Side-chain changes in a minibinder designed against CheY

The target was an archaeal CheY, the response regulator of chemotaxis. The site was a largely helical surface where a tryptophan and several methionines lay beside charged side chains and a loop. The binder had 67 residues, arranged as an N-terminal loop and three helices.

Target sequence: MSKKIMVVDDEPDILTTVGQMLEMSGFEVIRAASGKECIKKLTQSSANPDLIVLDIMMPEVSGWDVAAKIKENPRWNKIPIVFLTAKGDVMSIGMGGMTSEDYIVKPFDIKDLIERVKKILENY

Starting binder sequence: SYNFKKNSEENILKAAARVMFYEILKKKGKRKILKKLKRKAKKVEEPRFSRVLELLIEMLEKYIASQ

All structures and binding outcomes came from computed models of the complex, and none was measured. Each variant was compared with the baseline, the best design up to that point, and its changes were carried forward only where stated.

Variant 1. When binder Glu23 was changed to Leu, predicted binding weakened. In helix 1, the glutamate had formed a salt bridge with CheY Lys71 and a hydrogen bond with CheY Ser100. Leucine could form neither and only grazed the target, while the binder shifted and loosened its hold around CheY Val90 and Met91. The polar interactions were probably worth more than any relief from the like charge of nearby CheY Glu101.

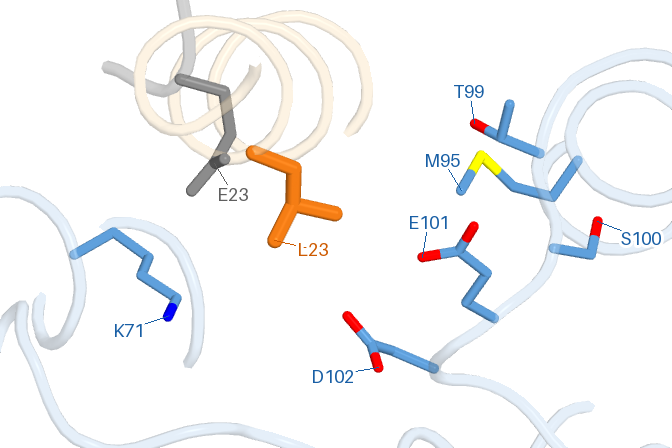
Binder Glu23 to Leu near CheY Lys71, Ser100 and Glu101, with the old side chain in gray, the new one in orange and target residues in blue. In every panel, a dashed line is a polar contact in that particular model; the description keeps to bonds found in a majority of the models.

Variant 2. With binder Ala16 changed to Asp, the modelled interaction suffered severely. The alanine, in helix 1, had rested against CheY Trp64 and Met95, whereas the aspartate variant could not be placed reliably on the target. The likely cause was the cost of burying a carboxylate against nonpolar side chains.

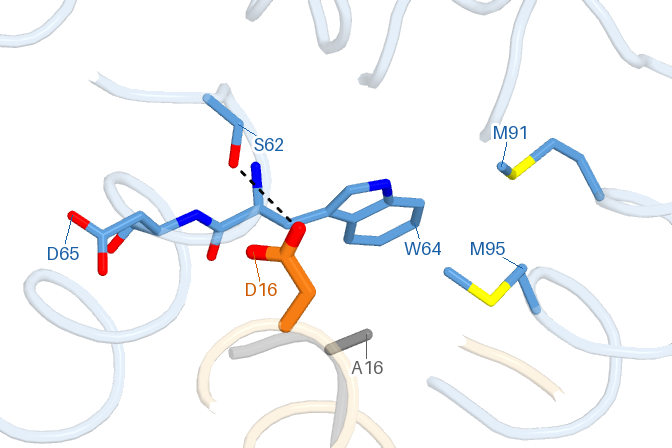
Binder Ala16 to Asp, with CheY Trp64, Asp65, Met91 and Met95.

Variant 3. The predicted effect of changing binder Phe4 to Met was, in a word, neutral. From the N-terminal loop, the phenylalanine had lain against CheY Gly35, Lys36, Ile39, Val61, Asp65, Val66 and Lys69. Methionine made no consistent contact, so the contacts did not explain why the variant fared about as well as the baseline.

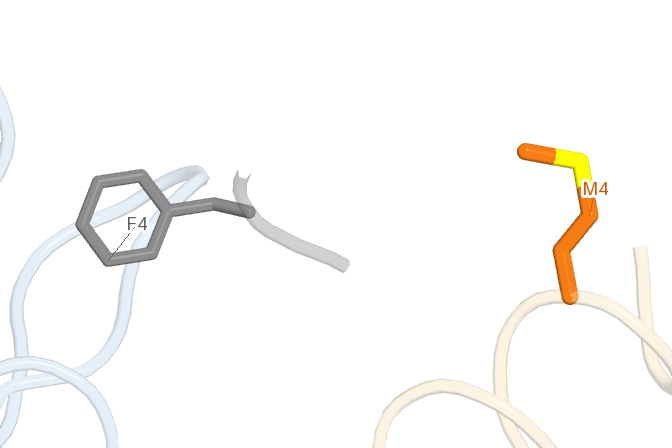
Binder Phe4 to Met, with the old binder laid onto the new pose and no CheY residue close enough to be drawn.

Variant 4. For the binder Ala16 to Tyr variant, the interface was predicted to bind worse. Tyrosine kept the alanine's contacts with CheY Trp64 and Met95 and also reached Val90 and Met91. However, binder Leu13 and Val52 came away from CheY Met91, and binder Glu46 from CheY Val90. Despite some new contacts elsewhere, the large ring seemed to disturb a closely fitted surface.

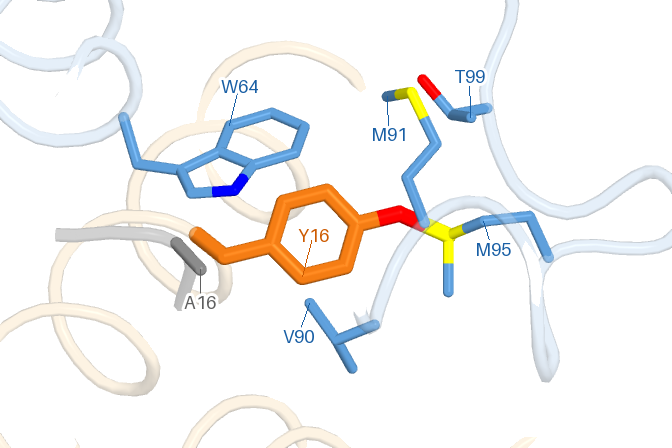
Binder Ala16 to Tyr, with CheY Trp64, Val90, Met91 and Met95.

Variant 5. Changing binder Phe4 to Leu improved predicted binding. Leucine retained the ring's contacts with CheY Gly35, Lys36, Ile39, Val61 and Lys69, though not with Asp65 or Val66. Further along the loop, the backbone of binder Lys5 gained a hydrogen bond to CheY Asp65, and that of binder Asn7 to the backbone of CheY Glu60. A compact, branched side chain may have let the loop settle more closely. This variant became the baseline.

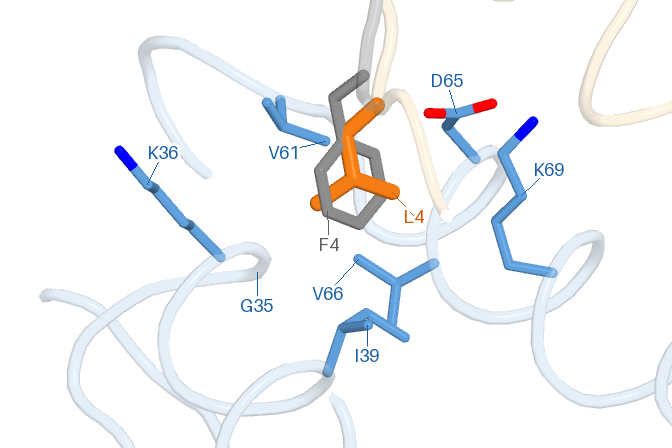
Binder Phe4 to Leu, with CheY Gly35, Lys36, Ile39, Val61 and Lys69.

Variant 6. Binder Phe49 to Met, together with Leu53 to Ala, appeared highly detrimental to modelled binding. In helix 3, the phenylalanine had covered CheY Gly94, Met95 and Met98, and the leucine had also met Met98. The new methionine reached only CheY Val90 and Gly94, the alanine had no lasting contact, and the N-terminal loop lost hydrogen bonds. Uncovering the target's methionines was a plausible cause, but the effects of the two changes could not be separated.

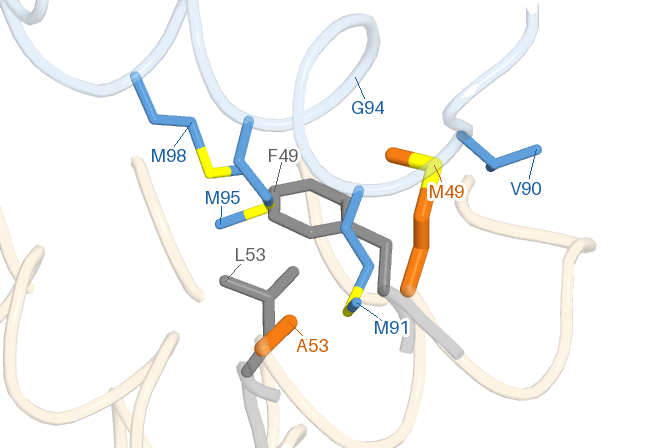
Binder Phe49 to Met and Leu53 to Ala, with CheY Val90, Gly94, Met95 and Met98.

Variant 7. When binder Val19 was changed to Leu, binding was expected to weaken greatly. The valine, in helix 1, had fitted among CheY Ala67, Ala68, Lys71 and Met95. Leucine gave up CheY Ala68 and reached Trp64 and Phe83, while binder Leu4 lost some packing and binder Lys5 its backbone hydrogen bond. The longer side chain may have been too large for this recess, unsettling the binder elsewhere.

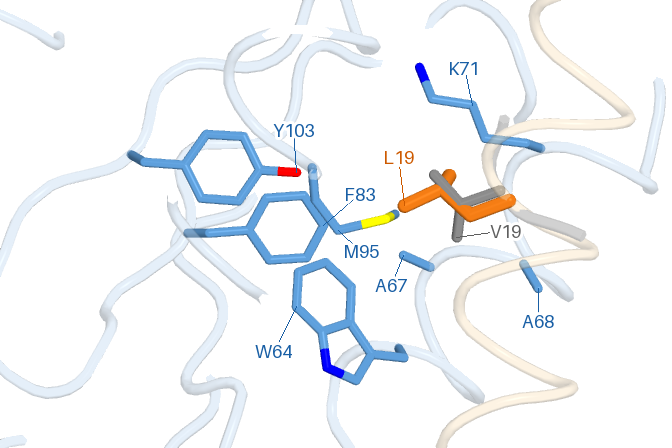
Binder Val19 to Leu, with CheY Trp64, Ala67, Ala68, Lys71, Phe83 and Met95.

Variant 8. With binder Leu37 changed to Ile, the computed interaction benefited. Both side chains only brushed CheY Met98 from helix 2, and binder Ala16 lost its contact with CheY Met91, so the contacts offered no explanation for the gain. An indirect effect on the packing of the binder's own helices was possible. Ile37 joined Leu4 in the baseline.

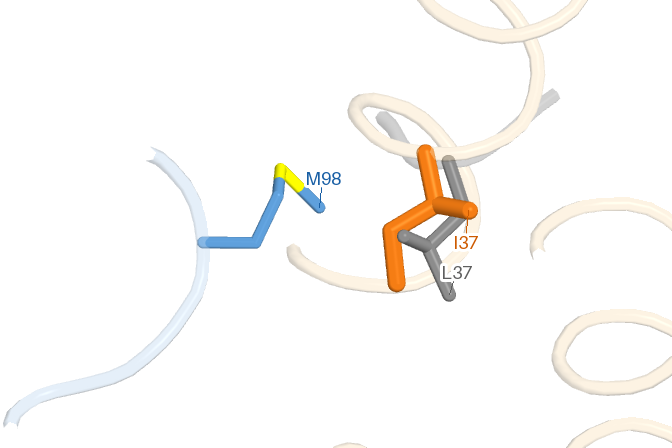
Binder Leu37 to Ile, with CheY Met98.

Variant 9. For binder Val19 to Leu, now on the Ile37 baseline, the prediction was, in short, far worse. Leucine kept all of the valine's contacts and added CheY Trp64 and Phe83. CheY Glu72 gained a hydrogen bond with binder Tyr22 but lost its salt bridge with binder Arg18. The same outcome on both backgrounds suggested a size limit at position 19, where touching more of the target did not mean fitting it better.

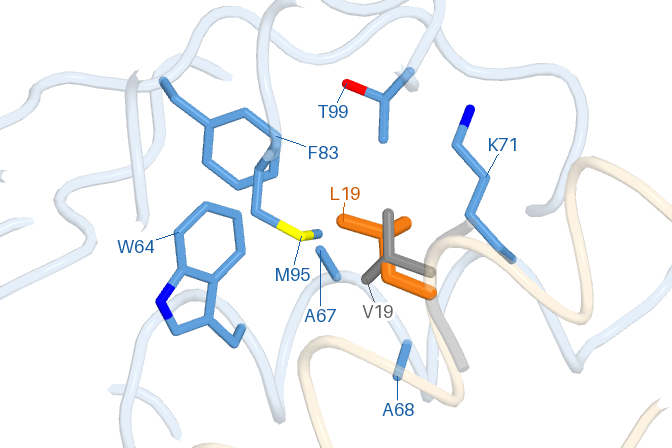
Binder Val19 to Leu, with CheY Trp64, Ala68, Lys71, Phe83, Met95 and Thr99.

Variant 10. For the binder Lys26 to Gly variant, the interface was predicted to bind about as well as before. The lysine, in helix 1, had donated a hydrogen bond to the backbone of CheY Asn77, and glycine made no persistent contact. That bond probably contributed little, as is common where water can readily replace a partner.

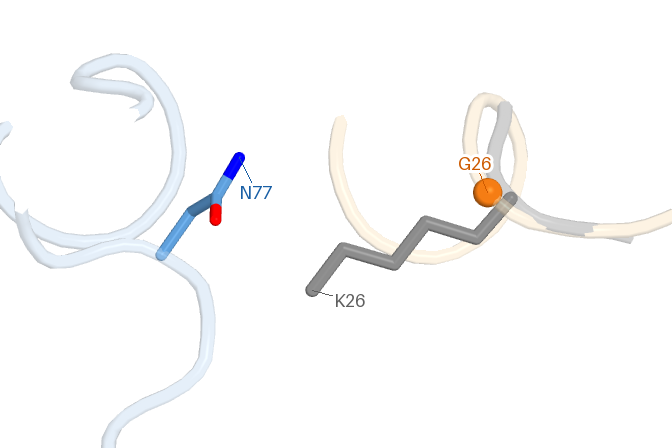
Binder Lys26 to Gly, with CheY Asn77.

Variant 11. Changing binder Val52 to Ile weakened predicted binding. Either side chain leaned from helix 3 against CheY Met91, so the contacts alone did not account for the loss. The extra carbon found no new partner and may have crowded an already adequate fit.

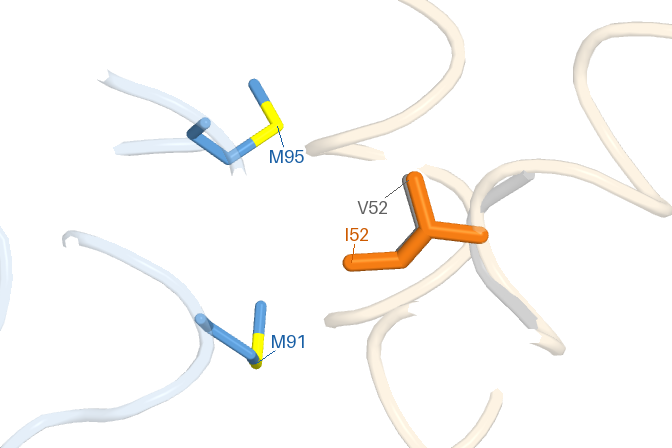
Binder Val52 to Ile, with CheY Met91 and Met95.

Variant 12. Binder Lys6 to Pro, together with Leu13 to Pro, appeared beneficial to modelled binding. In the loop, Pro6 lightly touched CheY Glu60, where the lysine had had no regular partner. In helix 1, Pro13 only skimmed CheY Met91, against which the leucine had packed. Binder Tyr2, Leu4 and Lys5 gained packing against CheY Lys40, Val66 and Asp65, respectively. Proline restricts the backbone and may have steadied the loop or the start of the helix, although neither change could be credited alone. Both entered the baseline.

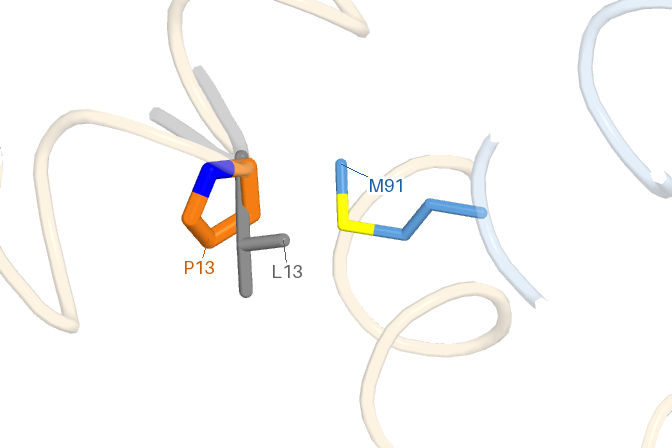
Binder Leu13 to Pro, with CheY Met91.

Variant 13. When binder Ile12 was changed to Pro, the computed association with the target weakened. Proline preserved this helix 1 position's contact with CheY Met91. However, binder Leu4 parted from CheY Ile39 and Val66, and binder Lys5 lost its backbone hydrogen bond to CheY Asp65. A proline directly before binder Pro13 may have forced the preceding loop into a less suitable path.

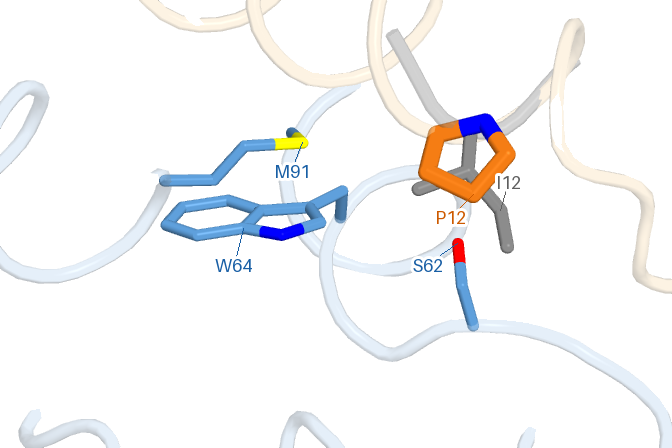
Binder Ile12 to Pro, with CheY Ser62, Trp64 and Met91.

Variant 14. With binder Leu4 changed back to Phe, the predicted interaction suffered. The ring kept the leucine's partners and added CheY Gly35 and Lys69, but binder Tyr2 lost CheY Ile39 and Lys40, and binder Lys5 no longer lay against CheY Asp65. In agreement with variant 5, the larger side chain seemed to make its contacts at the expense of its neighbors.

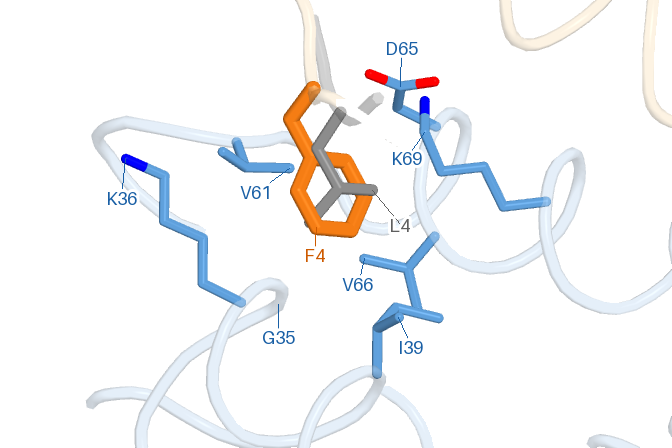
Binder Leu4 to Phe, with CheY Gly35, Lys36, Ile39, Asp65 and Lys69.

Variant 15. Binder Arg48 to Gln, combined with Phe49 to His, was, put briefly, much worse in the prediction. In helix 3, position 48 exchanged a faint contact with CheY Met91 for another with Val90. Histidine lay against CheY Val90 and Ile93, leaving the phenylalanine's place on Gly94, Met95 and Met98, and the binder shifted. The more polar ring probably suited that nonpolar patch poorly, though removing the arginine could also have mattered.

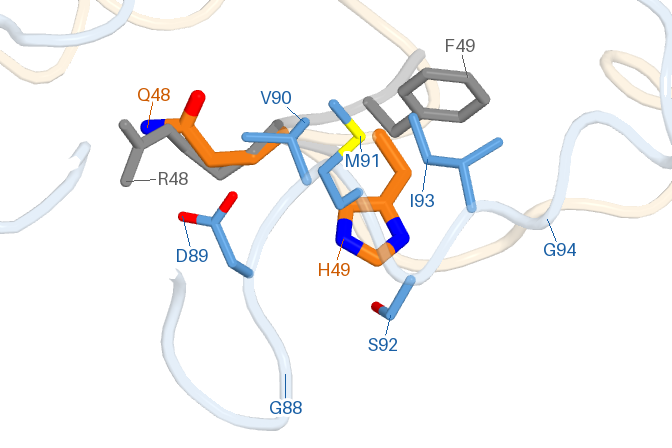
Binder Arg48 to Gln and Phe49 to His, with CheY Val90, Met91, Ile93 and Gly94.

Variant 16. For the variant with binder Lys5 to Tyr and Met20 to Ala, the modelled interface bound much as before. Tyrosine preserved the loop's packing against CheY Asp65 and its hydrogen bond there, which came from the backbone. In helix 1, alanine kept CheY Met95 but lost Met98 and Thr99. New contacts from binder Phe49 to CheY Met91 and binder Leu56 to CheY Met98 may have compensated, or the two changes may have offset each other.

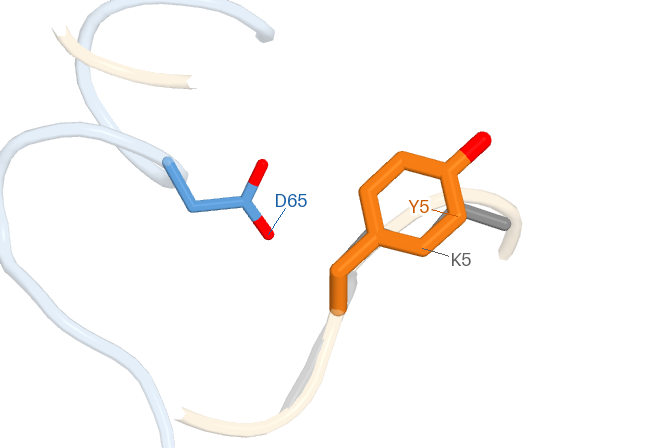
Binder Lys5 to Tyr, with CheY Asp65.

The best design overall was variant 12, which carried Phe4 to Leu, Lys6 to Pro, Leu13 to Pro and Leu37 to Ile. It was predicted to bind far better than the starting design, and its interface was modelled with confidence.

Final binder sequence: SYNLKPNSEENIPKAAARVMFYEILKKKGKRKILKKIKRKAKKVEEPRFSRVLELLIEMLEKYIASQ

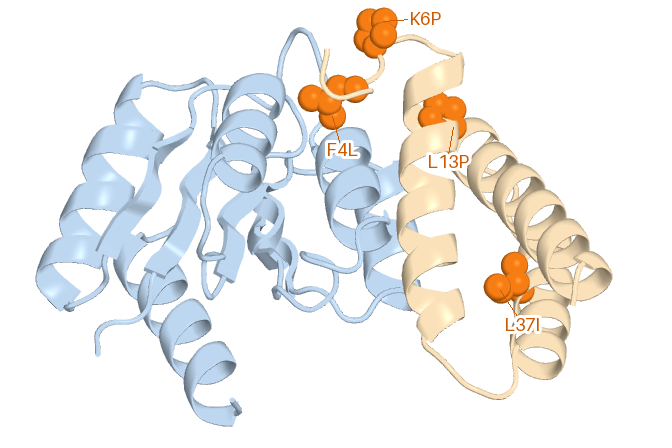
The final complex, with CheY in pale blue, the binder in pale orange and the side chains that differ from the start as orange spheres.

Taken together, the predictions favored a binder with small nonpolar residues at the center of helix 1, where Ala16 and Val19 fitted against CheY Trp64 and Met95. Charged residues flanked them, with binder Arg18 paired with CheY Asp65 and Glu72, and binder Glu23 hydrogen-bonded to CheY Ser100. In helix 3, hydrophobic Phe49, Val52 and Leu53 covered the target's methionine-rich patch, although positions 49 and 53 were changed only alongside another residue.

In the binder's N-terminal loop, the predictions favored leucine at position 4, with Lys5 and Asn7 holding their backbone hydrogen bonds. They also favored prolines at 6 and 13 as a pair and isoleucine at 37, all of which touched CheY only lightly. They disfavored negative charge or bulk at binder position 16, larger side chains at 19 and 52, leucine at 23, a further proline at 12, and combinations that removed Phe49. A side chain that fitted its place and preserved its neighbors' contacts was generally preferred over one that simply reached more of CheY.